Biochemist: The target is a bacterial DUF2442 domain-containing protein: MGILAAAADERVADVRFDEDRLIVDLMDGRTIAVPLAWYPRLFEATPAQRAHWEKIGAGYGIHWPDIDEDLSTEGLLRGAPAPRVKAA

The starting minibinder is: SPRYTFQDDGVIYEIVDDVVRVIARDKHGAPPPISIRVLARDGNRFTVEITDADGVPHRVTVEAVKEN

Backbone model:
């Protein structure tokens, strides 16, 4: 019994953090872990700011209102870090 | 009316009555397209034409998620 394992579902089930990574659980049972350093706004955020997230885009997106960050599960799966800030 | 969702290139779309709109974006993904239209539908599977910010159309076929 359980979900149909052959069907992908890239909607967010949960968002978690450890010391160096953003961890996103998907509805289909996959877990994506990416370095926080890929997302400077999340890297520099406080634990409270990181914990204050909400699902957007019918569960395909994650919004952090305190830091104005928006990620998609497609971007996380593709391994698409934030563009580098241009050096002054 | 039923609401369908899908994502493509970091943009998250909603379809209601064959009208497509952007409902969320990955801040690090593609810029919003300038137009979107449904070309075909088979149940939850939609073929849409997305005209990107440069005016270039492309077609994607997606299995959209139905929401009540």
């Amino acid at each position: 019994m359980g979900i149909l394992a052959a069907a992908a579902d890239e909607r967010v089930a949960d968002v978690r953090f450890d010391e160096d990574r953003l961890i996103v659980d998907l509805m289909d049972g996959r877990t994506i872990a990416v370095p926080l350093a890929w997302y400077p706004r999340l890297f520099e955020a406080t634990p409270a700011q990181r914990a204050h997230w909400e699902k957007i885009g019918a569960g395909y997106g994650i919004h952090w209102p305190d830091i104005d960050e928006d990620l998609s599960t497609e971007g996380l799966l593709r391994g698409a870090p934030a563009p580098r800030v241009k050096a002054a | 009316s039923p609401r369908y969702t899908f994502q493509d290139d970091g943009v998250i779309y909603e379809i209601v009555d064959d009208v497509v709109r952007v409902i969320a974006r990955d801040k690090h993904g593609a810029p919003p397209p300038i137009s979107i239209r449904v070309l075909a539908r088979d149940g939850n599977r939609f073929t849409v034409e997305i005209t990107d910010a440069d005016g270039v159309p492309h077609r994607v076929t997606v299995e959209a998620v139905k929401e009540n």

Every structure and binding outcome here is computed, not measured.

In round one, binder Gln7 goes to Met and His28 to Arg. Gln7 hydrogen-bonds to target Glu10 and Thr73, and His28 to target Glu69. Would these mutations improve the binder?

Structural biologist: Probably not; predicted binding is worse. The variant can't be reliably placed on the target. Losing glutamine's hydrogen bonds may matter, but either mutation could be responsible. The start remains our working design.

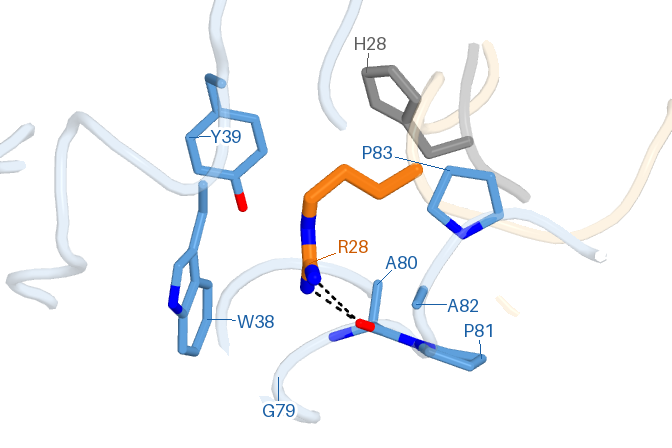
Binder His28 to Arg near target Tyr39, Ala82 and Pro83, with the old side chain gray, the new orange and target residues blue. These views use one predicted model apiece and draw its polar contacts as dashes; a bond that most other predictions lack is treated as absent in the text.

Biochemist: Next come binder Asp9 to Glu and Ile12 to Leu. Asp9 makes a backbone hydrogen bond with target Glu74, and Ile12 rests against target Gly57 and Tyr60. Would binding get worse or better?

Structural biologist: Worse, by prediction, so neither stays. No dependable binding arrangement emerges. Both mutations preserve chemical character, which suggests length or shape matters.

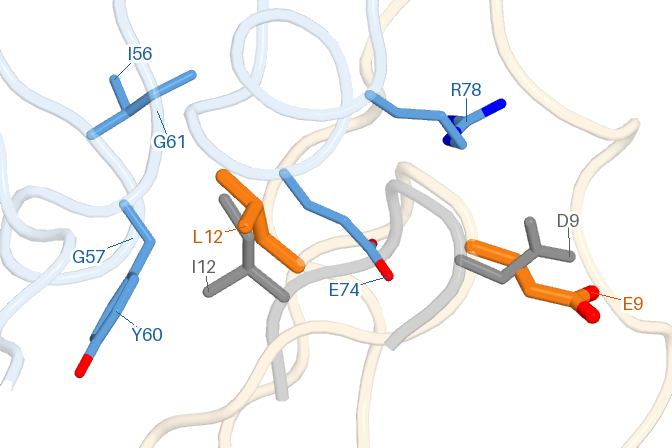
Binder Asp9 to Glu and Ile12 to Leu, with target Gly57, Tyr60, Glu74 and Arg78.

Biochemist: Binder Thr5, on the first strand, contacts target Ala58, while Arg25, on the third, grazes target Asp70. Is binding preserved with Thr5 to His and Arg25 to Lys?

Structural biologist: Preserved and improved in the prediction, so both enter the working design. His5 lies against target Gly57, Ala58 and Tyr60, while Lys25 stays peripheral. Binder Val65 picks up target Arg11 and Tyr60, and binder Glu67 reaches Ala58, though binder Ile12 and Ile23 leave Gly57. The histidine ring may cover this patch better, but its effect isn't isolated.

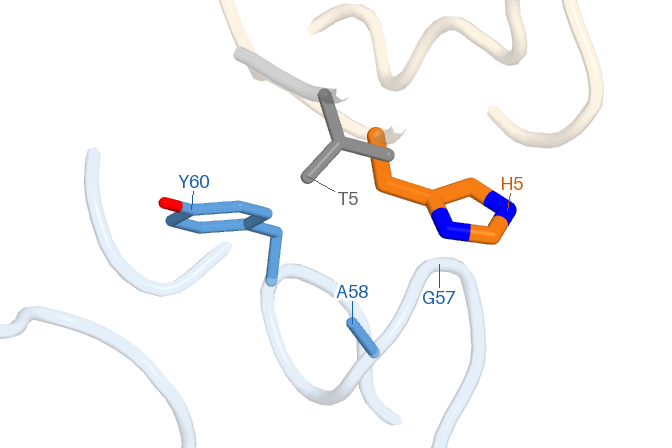
Binder Thr5 to His beside target Gly57, Ala58 and Tyr60.

Biochemist: Now binder Gln7 to Lys and Val65 to Asp. Gln7 bonds to target Glu10, Thr73 and the Glu74 backbone, and Val65 touches target Arg11 and Tyr60. Would this bind less well than the working design?

Structural biologist: Yes, far less well, as modelled, and its placement is uncertain. Lysine can't reproduce an amide's hydrogen bonding, and aspartate puts charge where valine was nonpolar; either could hurt.

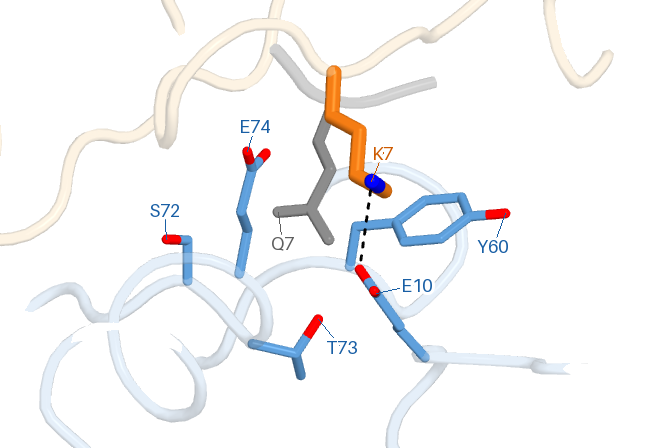
Binder Gln7 to Lys among target Glu10, Tyr60, Thr73 and Glu74.

Biochemist: Binder Gln7 has those same partners, and Asp9 now also forms a salt bridge with target Arg78. What's the verdict on Gln7 to Asn with Asp9 to Tyr?

Structural biologist: Unfavourable, with much weaker predicted binding and no trustworthy fit. Asparagine may be too short to reach glutamine's partners, and tyrosine can't form the salt bridge.

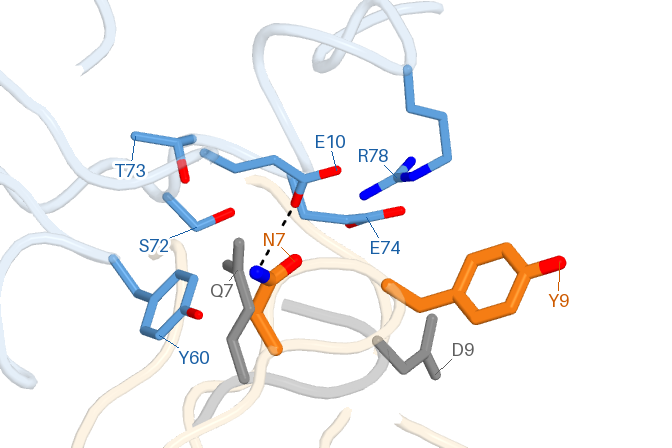
Binder Gln7 to Asn and Asp9 to Tyr, with target Glu10, Thr73, Glu74 and Arg78.

Biochemist: Take binder Asp9 to Lys and His28 to Gln, both in loops. Asp9 holds target Glu74 and Arg78; His28 bonds to target Glu69 and touches Tyr39, Pro81 and Ala82. Is this variant worse?

Structural biologist: No, it's predicted to be better, and both mutations carry forward. Lys9 only brushes target Glu74 and Arg78, and Gln28 skims target Trp38, Pro40 and Pro81. Binder Ile12 gains target Ser72, but binder Asp26 and Lys27 lose contacts with target Leu71 and Asp70, respectively. The contacts don't explain the improvement.

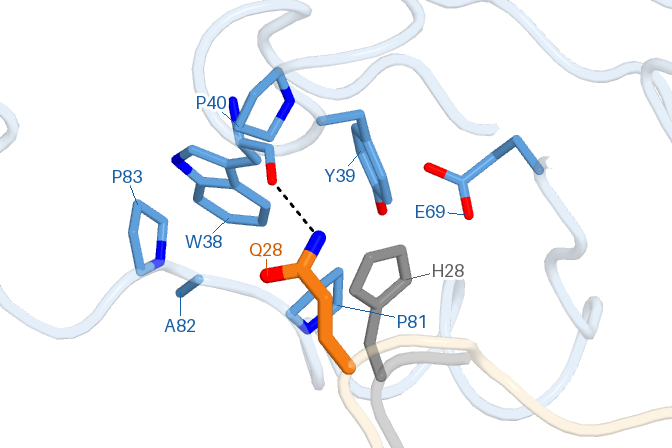
Binder His28 to Gln near target Trp38, Pro40, Glu69 and Pro81.

Biochemist: Binder Asp26 hydrogen-bonds to target Ser72, and Lys27 forms salt bridges with target Asp68 and Asp70. Would Asp26 to His with Lys27 to His help?

Structural biologist: Probably not; the prediction looks far worse. His26 merely grazes target Asp70 and Leu71, and His27 has no lasting contact. Mostly neutral histidine is probably a poor partner for this acidic stretch, and the Ser72 bonds disappear too.

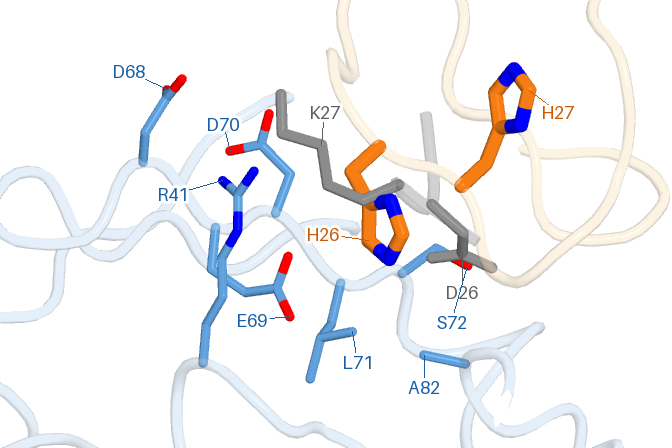
Binder Asp26 to His and Lys27 to His, with target Asp68, Asp70, Leu71 and Ser72.

Biochemist: Glu67, in the binder's tail, leans on target Ala58. Hypothetically, would Glu67 to Ile make binding worse or better?

Structural biologist: Much worse, the prediction says. Ile67 still touches Ala58. Elsewhere, binder Ile12 trades target Ser72 for Gly57, and binder His5 and Lys27 gain hydrogen bonds to the target backbone. The contacts offer no clear cause; perhaps the tail prefers a charged residue.

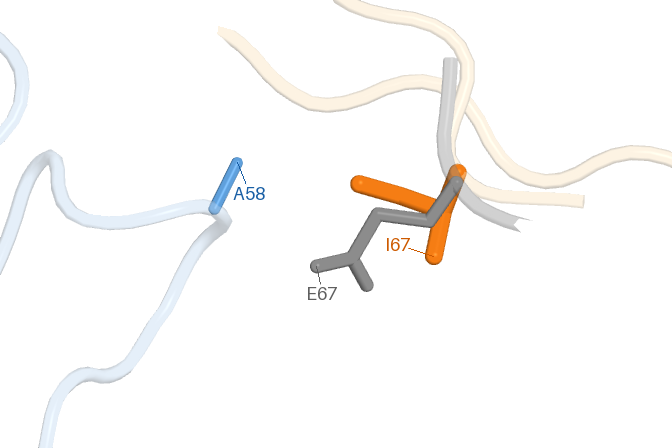
Binder Glu67 to Ile beside target Ala58.

Biochemist: Binder Gln7 still bonds to target Glu10, Thr73 and Glu74, while Gln28 skims target Trp38, Pro40 and Pro81. Is binding preserved with Gln7 to Trp and Gln28 to Tyr?

Structural biologist: No, it's expected to fall sharply, and the binder's position is unresolved. Tryptophan may crowd glutamine's polar site, though the tyrosine could contribute.

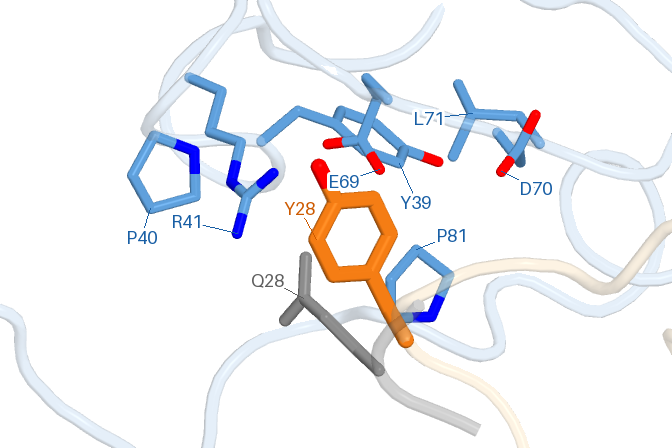
Binder Gln28 to Tyr, overlaid on the working design's pose, near target Tyr39, Pro40, Glu69 and Pro81.

Biochemist: Suppose binder Gln7 to Tyr comes alone, at that same hydrogen-bonding site. Would it bind less well?

Structural biologist: Yes, far less well by prediction, with no reliable placement. This isolates position 7: a rigid aromatic ring probably can't replace a slender amide that both donates and accepts hydrogen bonds.

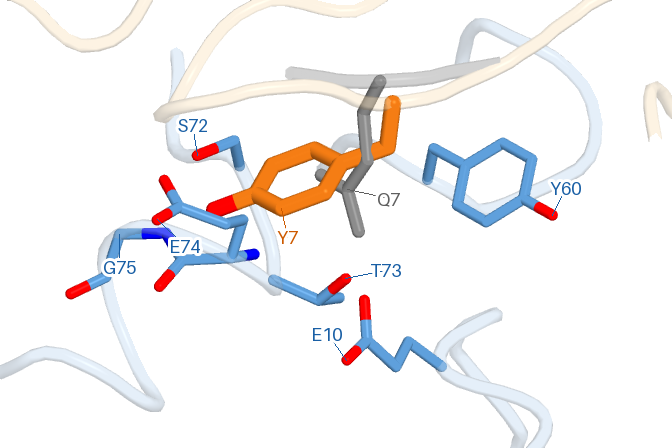
Binder Gln7 to Tyr, overlaid on the working design's pose, among target Glu10, Tyr60, Thr73 and Glu74.

Biochemist: Its strand neighbour, binder Phe6, hardly reaches target Tyr60. What's the verdict on Phe6 to Ala?

Structural biologist: Unfavourable, with far weaker computed binding. Ala6 keeps that marginal contact, and binder Glu67 loses target Ala58. So little changes at the interface that the ring may instead be supporting the binder's own fold.

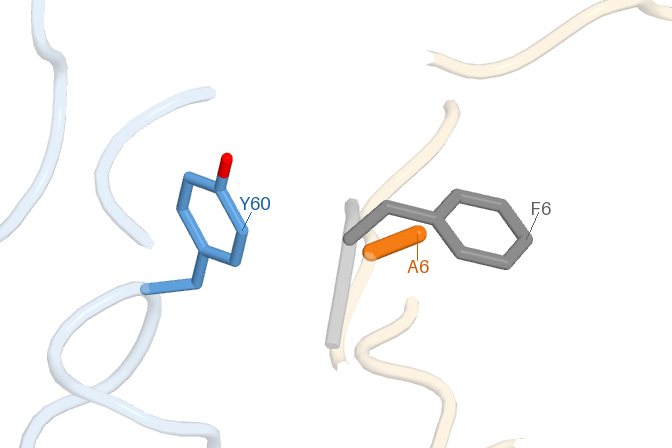
Binder Phe6 to Ala near target Tyr60.

Biochemist: Binder Arg37, on the fourth strand, has no consistent contact with the target. Is Arg37 to Glu worse than the working design?

Structural biologist: No, it's predicted to be far better, and it's kept. Glu37 has no consistent contact either. Binder Ile12 and Ile23 regain target Gly57, and binder Lys27 recovers its backbone bond with target Asp70. Meanwhile, binder His5 leaves Gly57, and binder Val65 leaves target Arg11 and Ala58. The benefit seems indirect, perhaps through overall charge or how the binder's strands settle.

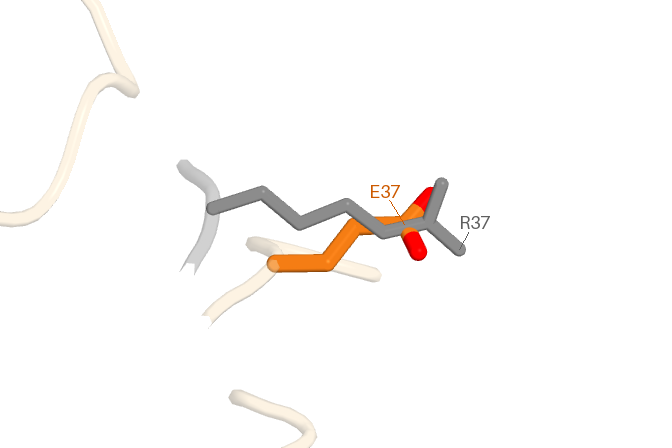
Binder Arg37 to Glu, with no target residue close enough to draw.

Biochemist: Binder Lys27 now has that backbone bond plus salt bridges to target Asp68 and Asp70, and Gln7 retains its usual partners. Would Gln7 to Arg with Lys27 to Arg improve things?

Structural biologist: Probably not; modelled binding is far worse, without a credible arrangement. Position 27 stays positive, so I suspect the lost glutamine, though this round can't separate them.

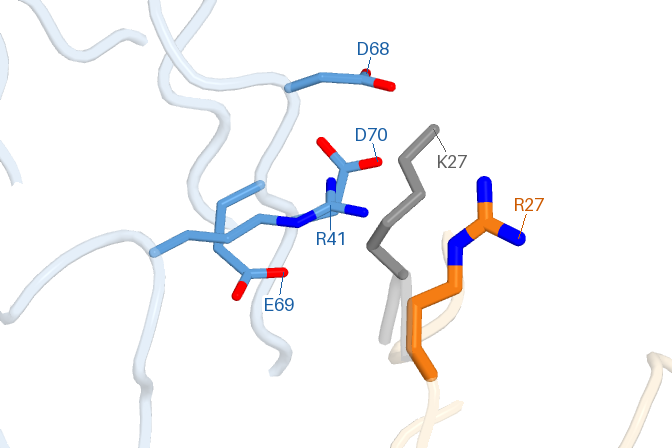
Binder Lys27 to Arg, overlaid on the working design's pose, beside target Arg41, Asp68, Glu69 and Asp70.

Biochemist: Binder Ile23 sits against target Gly57, and Val65 just brushes target Tyr60. Would Ile23 to Thr with Val65 to Leu be worse or better?

Structural biologist: Far worse in the prediction, and the new contacts are uncertain. Smaller, polar threonine may cover the glycine poorly, but the leucine can't be ruled out.

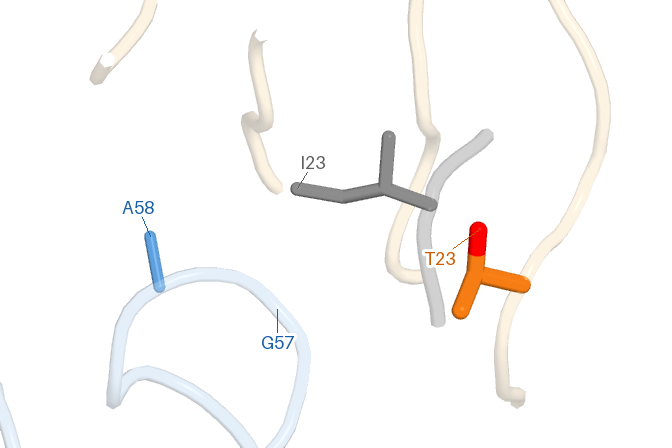
Binder Ile23 to Thr near target Gly57 and Ala58.

Biochemist: Binder His5 touches target Ala58 and Tyr60, while Ile12, on the second strand, meets target Gly57, Tyr60 and Ser72. Does binding survive His5 to Gln and Ile12 to Thr?

Structural biologist: It's predicted to be greatly reduced, with no settled placement. Losing a ring and a hydrophobic side chain together plausibly loosens the packing around target Tyr60.

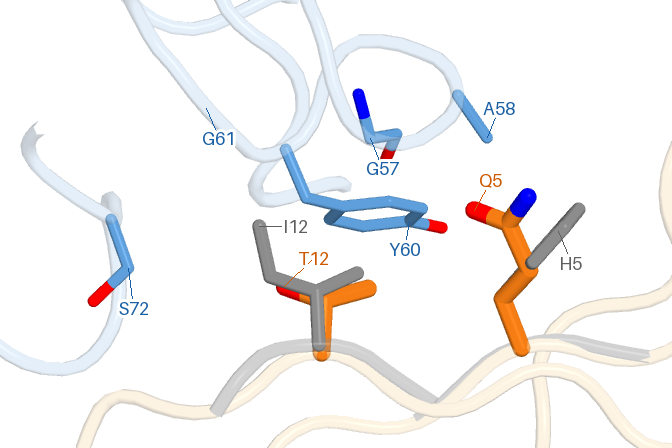
Binder His5 to Gln and Ile12 to Thr, overlaid on the working design's pose, with target Gly57, Ala58, Tyr60 and Ser72.

Biochemist: And binder Ile12 to Leu alone, starting from those same contacts? Would that bind less well?

Structural biologist: Yes, far less well, as computed. Leu12 keeps only target Tyr60. Binder His5 shifts from target Ala58 and Tyr60 to Gly57, which binder Ile23 leaves, while binder Asp8 and Lys9 gain backbone hydrogen bonds to target Glu74. Isoleucine's branch close to the backbone probably fits this surface better.

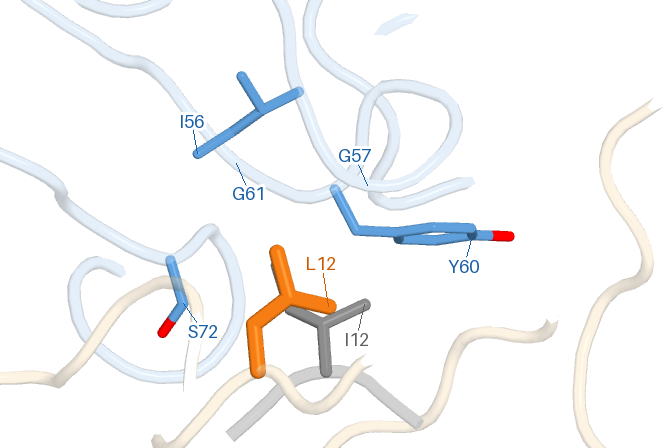
Binder Ile12 to Leu among target Gly57, Tyr60 and Ser72.

Biochemist: Which design is best overall?

Structural biologist: The one carrying Thr5 to His, Asp9 to Lys, Arg25 to Lys, His28 to Gln and Arg37 to Glu. It has a confidently modelled interface and is predicted to bind far better than the start: SPRYHFQDKGVIYEIVDDVVRVIAKDKQGAPPPISIEVLARDGNRFTVEITDADGVPHRVTVEAVKEN

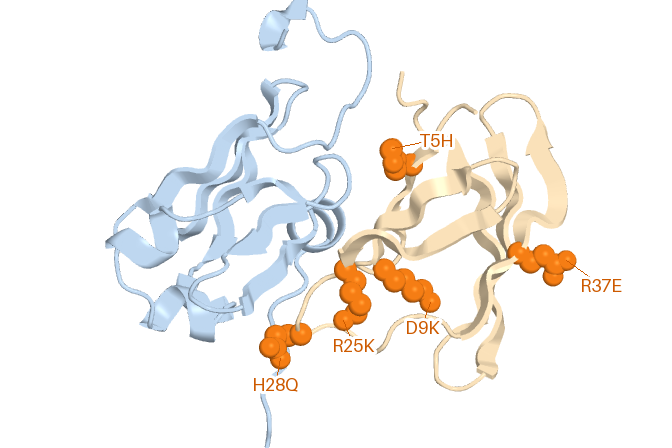
The final complex, with the target pale blue, the binder pale orange and side chains that differ from the start as orange spheres.

Biochemist: So what does this target want from a binder?

Structural biologist: The predictions favor glutamine at binder position 7, hydrogen-bonding to target Glu10, Thr73 and the Glu74 backbone. Every variant replacing it fares worse, though only tyrosine appears alone. They also favor close packing over target Ile56, Gly57, Ala58 and Tyr60, supplied by binder His5, Ile12, Ile23 and Ala24, with even leucine a poor substitute at 12. In the binder's loop, they favor Asp26 bonding to target Ser72 and a positive Lys27 facing target Asp68 and Asp70.

Binder positions 9 and 28 tolerate some change, and glutamate is preferred to arginine at 37, away from the interface. The predictions argue against paired histidines at 26 and 27, shrinking Phe6 to alanine or putting isoleucine at 67, so even a residue with little target contact isn't necessarily free to change.